# Changes to a minibinder at its interface with a DUF4304 protein

The binder covered a short helix and its neighbouring loops on the target, a DUF4304 domain-containing protein from an unclassified Cupriavidus. The helix presented two methionines, a valine and a lysine, and one loop carried a glutamate beside a tyrosine. All structures and binding outcomes reported here came from prediction, not measurement.

Target sequence: MMDSKKPFSTSGAFGNAAKKAGFNGAGNTRFIEYSSYWVIINRQKSAYGKQFYVNVGILFKELLEYPLGVGNIGMVLKMKSSIEPHARWRIERSPGMPSDIVERINRSIEGEQMNELELALFETFSSLLAFLSQNHNRSTIRKLHSEGQLPAILLKEV

Starting minibinder, 75 residues: SELEKAKAEKAKLRKKYNARLMKLFALHAKAAAKGPKSKKAKKLEKETIKVGKRFNKEIAVIKKRIKKLEAKLAQ

Structure prediction before any mutation:
């Protein structure tokens, strides 16, 4: 249908989709605040080709030694910190994520289809946030992990 | 024990740097409320990131030592 191509940029598609889904921040690391934790997404380039991975991180507010707000979480993330997320997993492994989302993202990258890539990423981020909207605290995340429904790496204080 | 001493050193270092970082976060928030791109707000942001990077460097050394000590005790 459309004959013209939009300028293609995987980092641009990531940022546009993250912003549209409600994430704050800039660049490859975006964040959104929920009542009991911060959600962090991070674009990690593949060593080969144009592909990338998206990592999800959770910072539980009750496990932090100091409060984080929008104004300081960006600085904390810039510190190249040894502070690890309390829970982390690959976004495609989120409960409820469409099974074809990785294939759609990769096809869009291979075809250099900016609009398709942005749409696939937006659906990915929206599905993540739909899952998280139902699981707003530490005990719920811990339970899902212990029951095998969330293949995450958890720090032991979780 | 050496392990308990290293854990205490880590806690002390974390407490020291978290107190300093909380002060810097508060000063930056005040400056940013008046002008987020002001010279003062930008200077405080740079200082805060510098202090945080120093903390991360120092705490990483202690974390590695704790890991080695825990591995020795597991033998």
């Amino acid at each position: 249908m459309m004959d013209s191509k939009k300028p293609f940029s995987t980092s641009g598609a990531f940022g546009n989709a993250a912003k549209k889904a409600g994430f704050n921040g800039a660049g490859n690391t975006r964040f959104i605040e929920y009542s009991s934790y911060w959600v962090i997404i991070n674009r990690q380039k593949s060593a080969y080709g144009k592909q990338f991975y998206v990592n999800v991180g959770i910072l539980f507010k009750e496990l932090l030694e100091y409060p984080l707000g929008v104004g300081n979480i960006g600085m904390v993330l810039k510190m190249k910190s040894s502070i690890e997320p309390h829970a982390r997993w690959r976004i495609e492994r989120s409960p409820g994520m469409p099974s074809d989302i990785v294939e759609r993202i990769n096809r869009s990258i291979e075809g250099e289809q900016m609009n398709e890539l942005e749409l696939a990423l937006f659906e990915t981020f929206s599905s993540l946030l739909a899952f998280l909207s139902q699981n707003h605290n530490r005990s719920t995340i811990r339970k899902l992990h212990s029951e095998g429904q969330l293949p995450a790496i958890l720090l032991k204080e979780v | 024990s050496e392990l308990e001493k290293a854990k205490a050193e880590k806690a002390k270092l974390r407490k020291k740097y978290n107190a300093r970082l909380m002060k810097l976060f508060a000063l930056h928030a005040k400056a940013a409320a008046k002008g987020p791109k002001s010279k003062k707000a930008k200077k405080l942001e740079k200082e805060t990131i510098k202090v945080g990077k120093r903390f991360n460097k120092e705490i990483a050394v202690i974390k590695k030592r704790i890991k080695k000590l825990e591995a020795k005790l597991a033998q």

On the binder's first helix, Arg14 and Asn18 met target Glu65, while Asn18 and Met22 lay against target Tyr66. Binder Phe25 sat among target Tyr66, Asn72, Met75, Val76 and Met79, and His28 rested on target Met75. On the binder's second helix, Glu45, Thr48, Ile49, Lys53 and Asn56 followed the target from Met75 to Ser81. Each trial changed the working design, meaning the best binder so far, and was compared with it.

## Trial 1: Glu45→Gln

For this binder, Glu45→Gln was predicted to hinder binding. Glu45, on the second helix, had rested against target Met75 and formed a salt bridge with target Lys78. The variant could not be placed reliably on the target. Glutamine has a similar size but no charge, which suggested that the attraction to Lys78 mattered. The change was dropped.

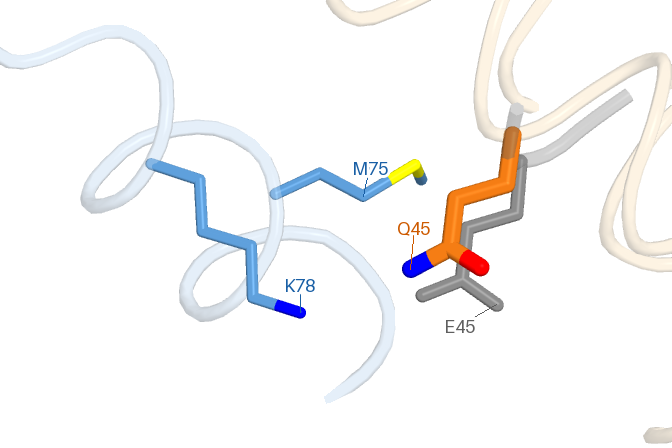
Glu45→Gln beside target Met75 and Lys78, with the old side chain in gray, the new one in orange and target residues in blue. Each close-up shows one of several predicted models, with close polar atoms joined by dashes; some don't hold up in repeat predictions, and the text doesn't count them.

## Trial 2: Ile59→Thr

If Ile59→Thr were made, the prediction indicated, binding would probably be untouched. Neither isoleucine nor the smaller, more polar threonine kept a contact with the target from this second-helix position. The working design retained Ile59.

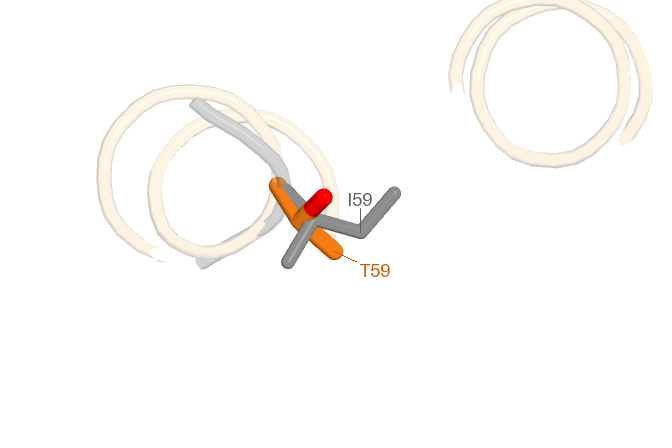
Ile59→Thr with the old binder laid onto the new pose and no target residue near enough to draw.

## Trial 3: Arg14→Tyr + Leu21→Asn

The Arg14→Tyr + Leu21→Asn variant seemed, as modelled, to bind less strongly than the working design. On the first helix, Arg14 had formed a salt bridge with target Glu65, and Leu21 had grazed target Met79. No dependable bound arrangement emerged. Either the lost charge or a polar amide near the methionine could have been responsible, and neither change was kept.

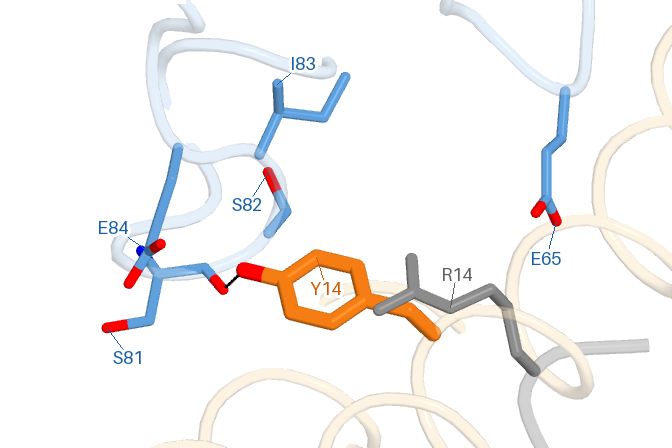
Arg14→Tyr with target Glu65 and the stretch from Ser81 to Glu84.

## Trial 4: Asn56→Tyr

As a result of Asn56→Tyr, predicted affinity was gained. Asn56, on the second helix, had hydrogen-bonded to the backbone of target Met79 and touched target Ser81. Tyrosine instead lay against target Met79 and Lys80. Its broad ring may have covered enough nonpolar surface to outweigh both the lost hydrogen bond and a lost contact between binder Asn18 and target Tyr66. Tyr56 entered the working design.

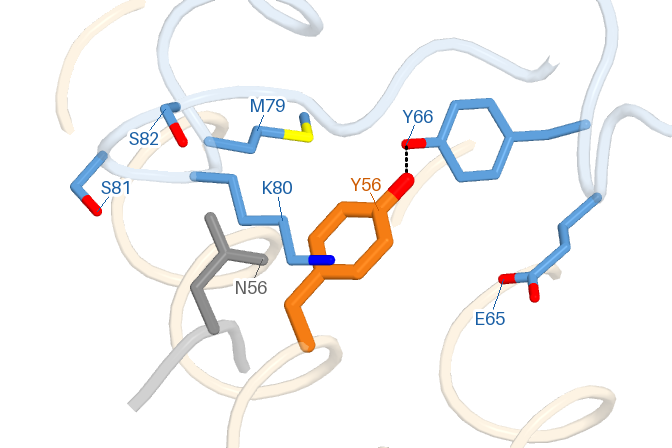
Asn56→Tyr with target Glu65, Tyr66 and Met79 through Ser82.

## Trial 5: Phe55→Ile

Phe55→Ile helped computed binding by a large margin. Phe55, on the second helix, had only brushed target Glu65, and isoleucine made no lasting target contact. Binder Asn18, however, gained a hydrogen bond to target Glu65 and regained its contact with target Tyr66. The benefit may therefore have been indirect, with removal of the bulky ring letting this loop settle against the first helix. Ile55 was carried forward.

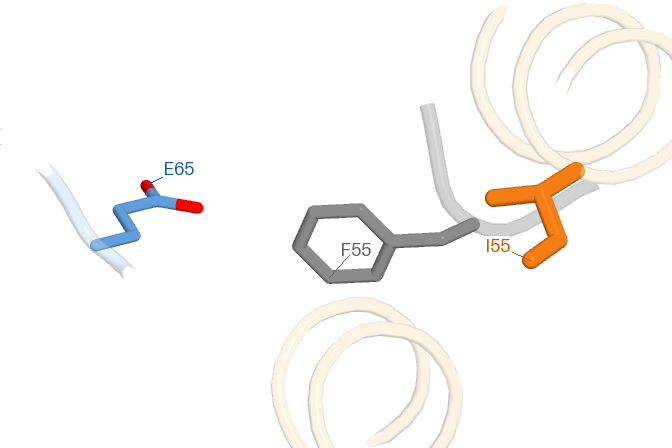
Phe55→Ile near target Glu65.

## Trial 6: Leu21→Val + Ile49→Leu

With Leu21→Val + Ile49→Leu, binding was expected to be severely compromised. Binder Leu21 had lightly touched target Tyr66 and Met79, while Ile49 had fitted against target Met75 and Lys78. The variant's position on the target was uncertain. Both changes preserved nonpolar character, so side-chain length or branching probably mattered at one or both sites. The pair was discarded.

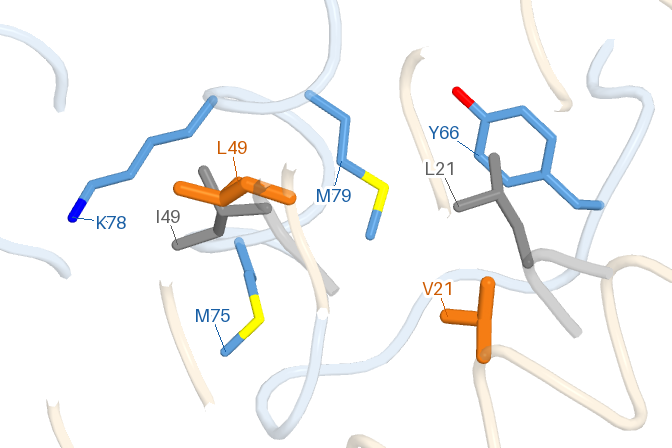
Ile49→Leu and Leu21→Val with target Tyr66, Met75, Lys78 and Met79.

## Trial 7: Lys53→Asn + Tyr56→Phe

The Lys53→Asn + Tyr56→Phe variant appeared in the prediction to bind less strongly than the working design. Binder position 53 traded contact with target Met79 for a hydrogen bond to the backbone of target Lys80. Phe56 pressed against target Lys80 and Ser81, which Tyr56 only skimmed in the working design at this stage. Binder Phe25 also lost its contact with target Met79. Poorer coverage of that methionine was a plausible cause, although the changes were not separated. Neither was kept.

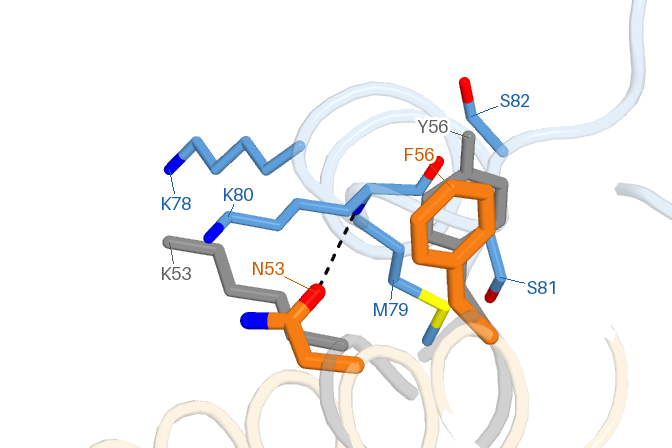
Tyr56→Phe and Lys53→Asn along target Lys78 through Ser82.

## Trial 8: Lys53→Arg

Computed affinity was neither gained nor lost through Lys53→Arg. Arginine preserved the contact with target Met79 and added a hydrogen bond to the backbone of target Lys78. Either long, positive side chain apparently served, and the extra bond brought no evident benefit. Lys53 stayed.

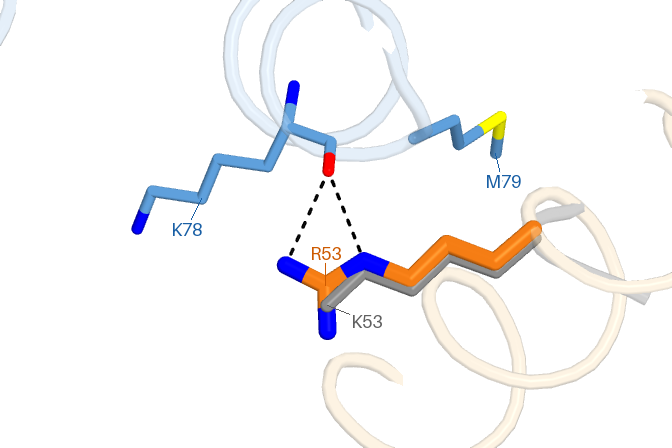
Lys53→Arg beside target Lys78 and Met79.

## Trial 9: Arg14→Ser + Phe25→Ile

For this binder, Arg14→Ser + Phe25→Ile greatly hindered predicted binding. No trustworthy model of the complex was obtained. Serine could not reproduce the salt bridge from Arg14 to target Glu65, and isoleucine probably could not span the surface from target Tyr66 to Met79 as the Phe25 ring had. This trial alone could not apportion the loss, and both changes were dropped.

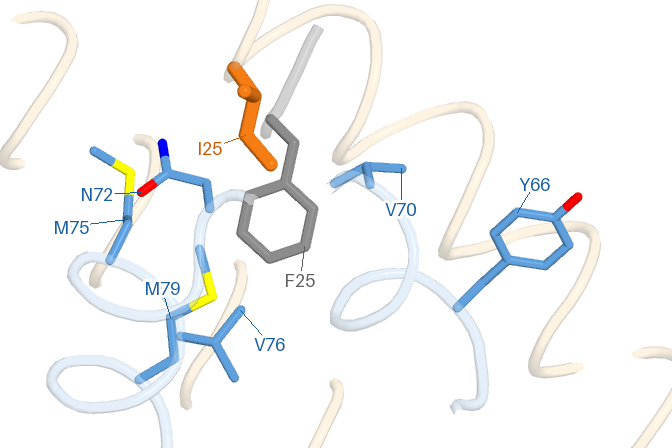
Phe25→Ile among target Tyr66, Val70, Asn72, Met75, Val76 and Met79.

## Trial 10: Ala6→Val + Ile55→Lys

If Ala6→Val + Ile55→Lys were made, modelled binding would probably be improved. Position 6, early in the binder's first helix, had no stable target contact with either side chain. Lys55 formed a salt bridge with target Glu65, which isoleucine had not engaged. This charge pairing was the likelier explanation, although neither change was tested alone. Both joined the working design.

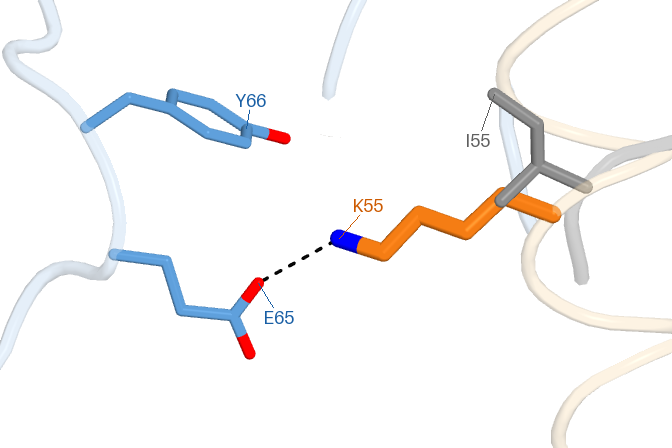
Ile55→Lys with target Glu65 and Tyr66.

## Trial 11: Phe25→Tyr

The Phe25→Tyr variant was predicted to bind far less strongly than the working design. The ring still met target Asn72, Met75 and Met79 but lost target Tyr66 and Val76. Tyrosine differs only by a hydroxyl, so this largely nonpolar pocket probably lacked room or a suitable partner for that group. Phe25 was retained.

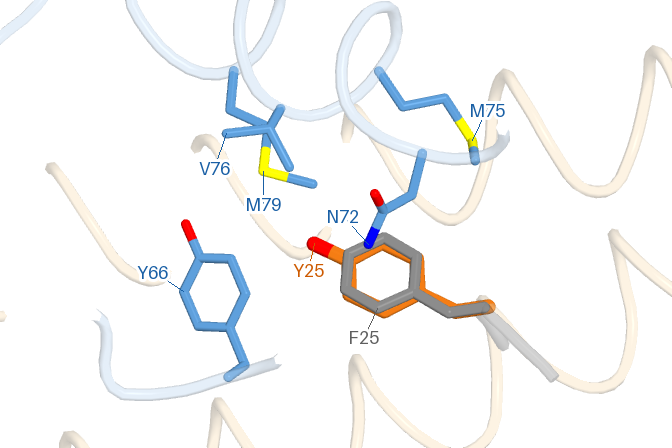
Phe25→Tyr among target Tyr66, Asn72, Met75, Val76 and Met79.

## Trial 12: Asn18→Trp + His28→Val

As a result of Asn18→Trp + His28→Val, predicted affinity was lost. Binder Asn18 had hydrogen-bonded to target Glu65 and touched target Tyr66. Tryptophan lay against both and bonded to the Glu65 backbone, while Val28, like histidine, touched target Met75. Elsewhere, binder Arg14 and Met22 lost their packing against target Glu65 and Tyr66, respectively, and binder Glu45 lost its salt bridge with target Lys78. Accommodating the pair may have disturbed the wider interface, and it was not adopted.

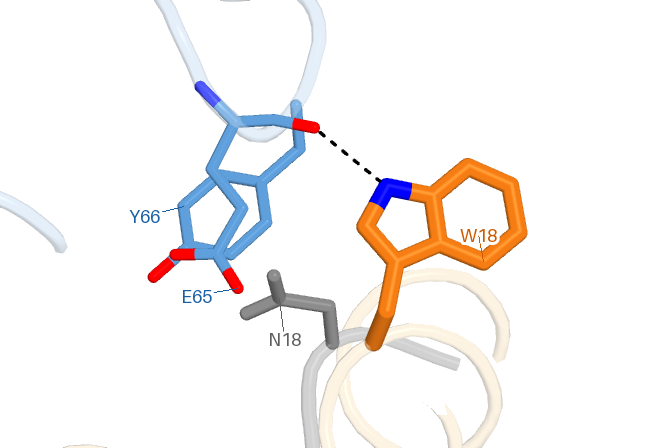
Asn18→Trp beside target Glu65 and Tyr66.

## Trial 13: Lys53→Arg

In the binder now carrying Val6 and Lys55, Lys53→Arg was computed to be binding-neutral. As before, arginine kept the contact with target Met79 and added a hydrogen bond to the backbone of target Lys78. The working design again kept lysine.

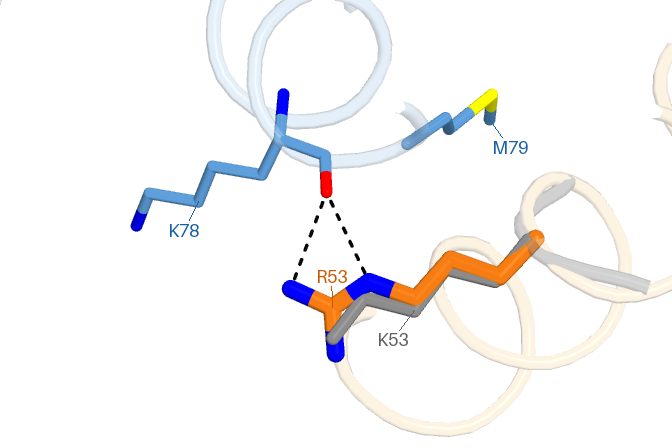
Lys53→Arg with target Lys78 and Met79.

## Trial 14: Arg14→Tyr + Tyr56→Trp

With Arg14→Tyr + Tyr56→Trp, binding was expected to be essentially untouched. Binder Tyr14 lay against target Glu65 without arginine's salt bridge, and binder Asn18 gained packing against the same glutamate. Trp56 covered target Met79 and Lys80 as tyrosine had. Both positions seemed tolerant, though opposing effects could have cancelled. The working design was unchanged.

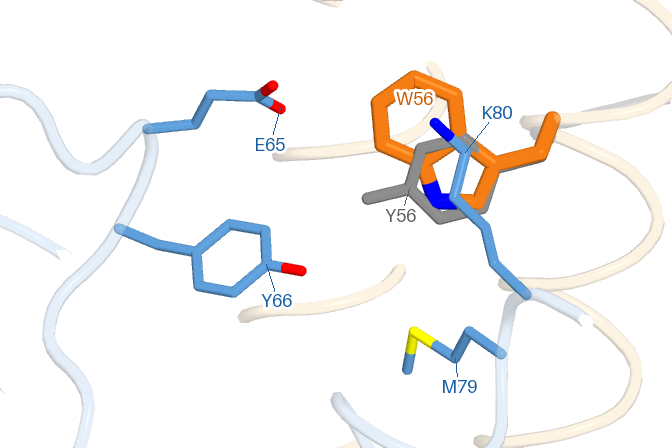
Tyr56→Trp with target Glu65, Tyr66, Met79 and Lys80.

## Trial 15: Thr48→Tyr

The Thr48→Tyr variant seemed, by computation, to bind much less strongly than the working design. Thr48, on the second helix, had sat against target Met75, and the variant had no reliable bound position. Because binder Phe25, His28, Glu45 and Ile49 also surrounded that methionine, a large ring probably overcrowded the site. Thr48 stayed.

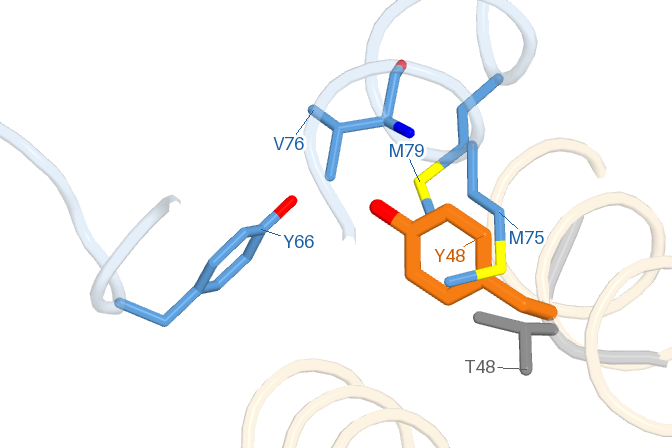
Thr48→Tyr with the variant laid onto the earlier design's pose, beside target Tyr66, Met75, Val76 and Met79.

## Trial 16: Glu45→Gln + Lys53→Glu

Much predicted affinity was lost through Glu45→Gln + Lys53→Glu. Binder Gln45 still touched target Met75 but made no salt bridge with target Lys78, and Glu53 still touched target Met79. Binder Ile49 gained contact with that same Met79, while Tyr56 slid from target Met79 and Lys80 to Ser81 and Ser82. The broken salt bridge fitted the result for Glu45→Gln alone, and charge reversal at position 53 may have added to the cost. Both changes were dropped.

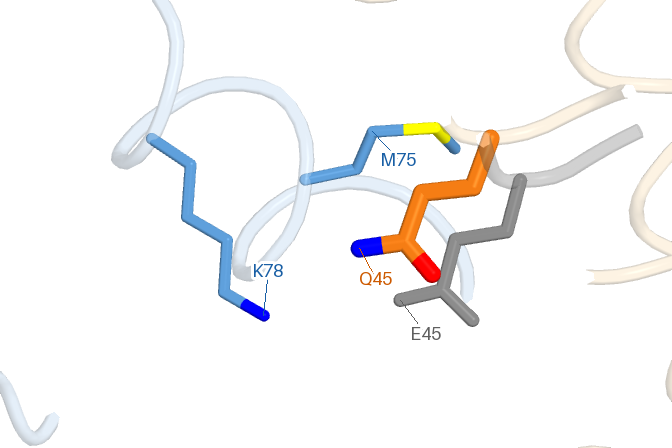
Glu45→Gln with target Met75 and Lys78.

## Trial 17: Arg14→Asn

For this binder, Arg14→Asn was predicted to be binding-neutral. Arginine had lain against target Glu65 and paired with its charge, whereas asparagine scarcely reached it. That salt bridge thus appeared dispensable here, perhaps because binder Lys55 also paired with the glutamate. Arg14 remained in the working design.

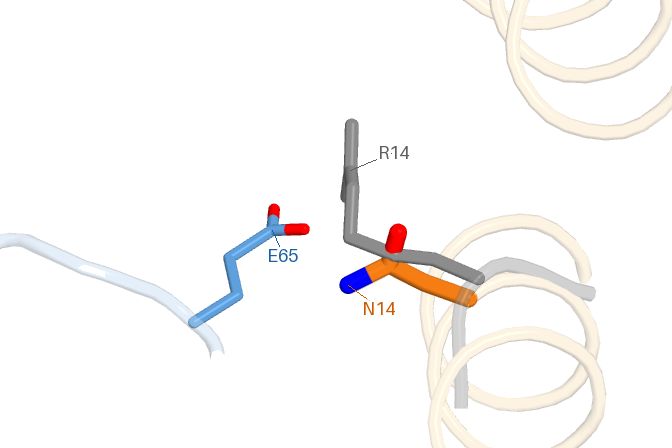
Arg14→Asn near target Glu65.

## Trial 18: Leu21→Phe

If Leu21→Phe were made, computed binding would probably be badly compromised. Phenylalanine pressed against target Tyr66 and Met79, which leucine had only grazed. Along the same binder helix, however, Arg14 lost its packing against target Glu65, and Met22 lost target Tyr66. The larger ring may have wedged its neighbours away from the loop. The change was dropped.

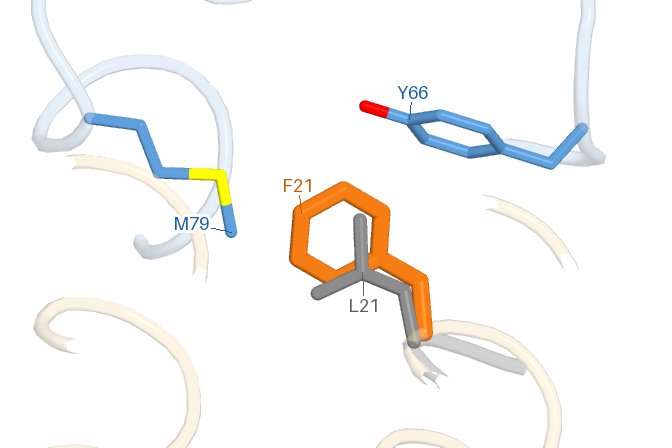
Leu21→Phe beside target Tyr66 and Met79.

## The resulting design and the target's preferences

The best design was the one from trial 10, which differed from the start by Ala6→Val + Phe55→Lys + Asn56→Tyr. It was predicted to bind far more strongly than the starting binder, and its interface was modelled with confidence.

Final sequence: SELEKVKAEKAKLRKKYNARLMKLFALHAKAAAKGPKSKKAKKLEKETIKVGKRKYKEIAVIKKRIKKLEAKLAQ

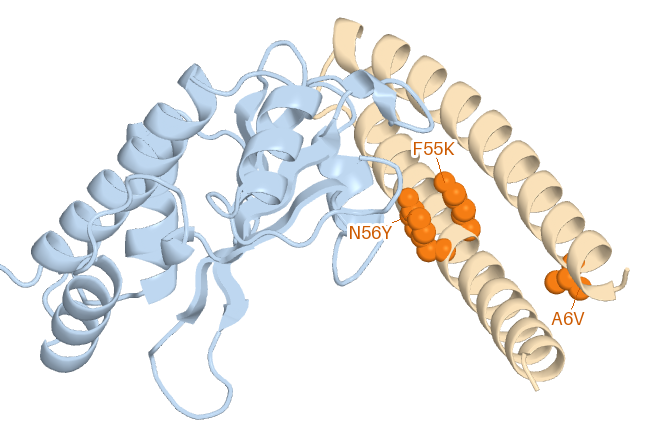
The whole final complex, with the target in pale blue, the binder in pale orange and side chains that differ from the start as orange spheres.

The predictions favored a close fit around target Met75 and Met79. At its centre, binder position 25 was best served by phenylalanine, and even an added hydroxyl was very costly. Around it, they favored a small residue such as threonine at binder position 48, glutamate at 45 to pair with target Lys78, and lysine or arginine at 53 against target Met79. At binder position 56, tyrosine against target Met79 and Lys80 was preferred to asparagine, with tryptophan a possible alternative.

At the loop bearing target Glu65 and Tyr66, the favored binder kept the hydrogen bond from Asn18 and the packing from Met22. Removing phenylalanine from binder position 55 gave a large predicted gain, and a lysine there, paired with target Glu65, accompanied a further one. With that lysine present, binder Arg14 was replaceable.

The predictions argued against aromatic rings at binder positions 21, 48 and 55, and against removing the charge at 45. Leu21 was best left in place, as were Asn18, His28 and Ile49 on the weaker evidence of paired changes. New contacts were a poor guide by themselves, since several variants that gained them lost others and were predicted to bind more weakly.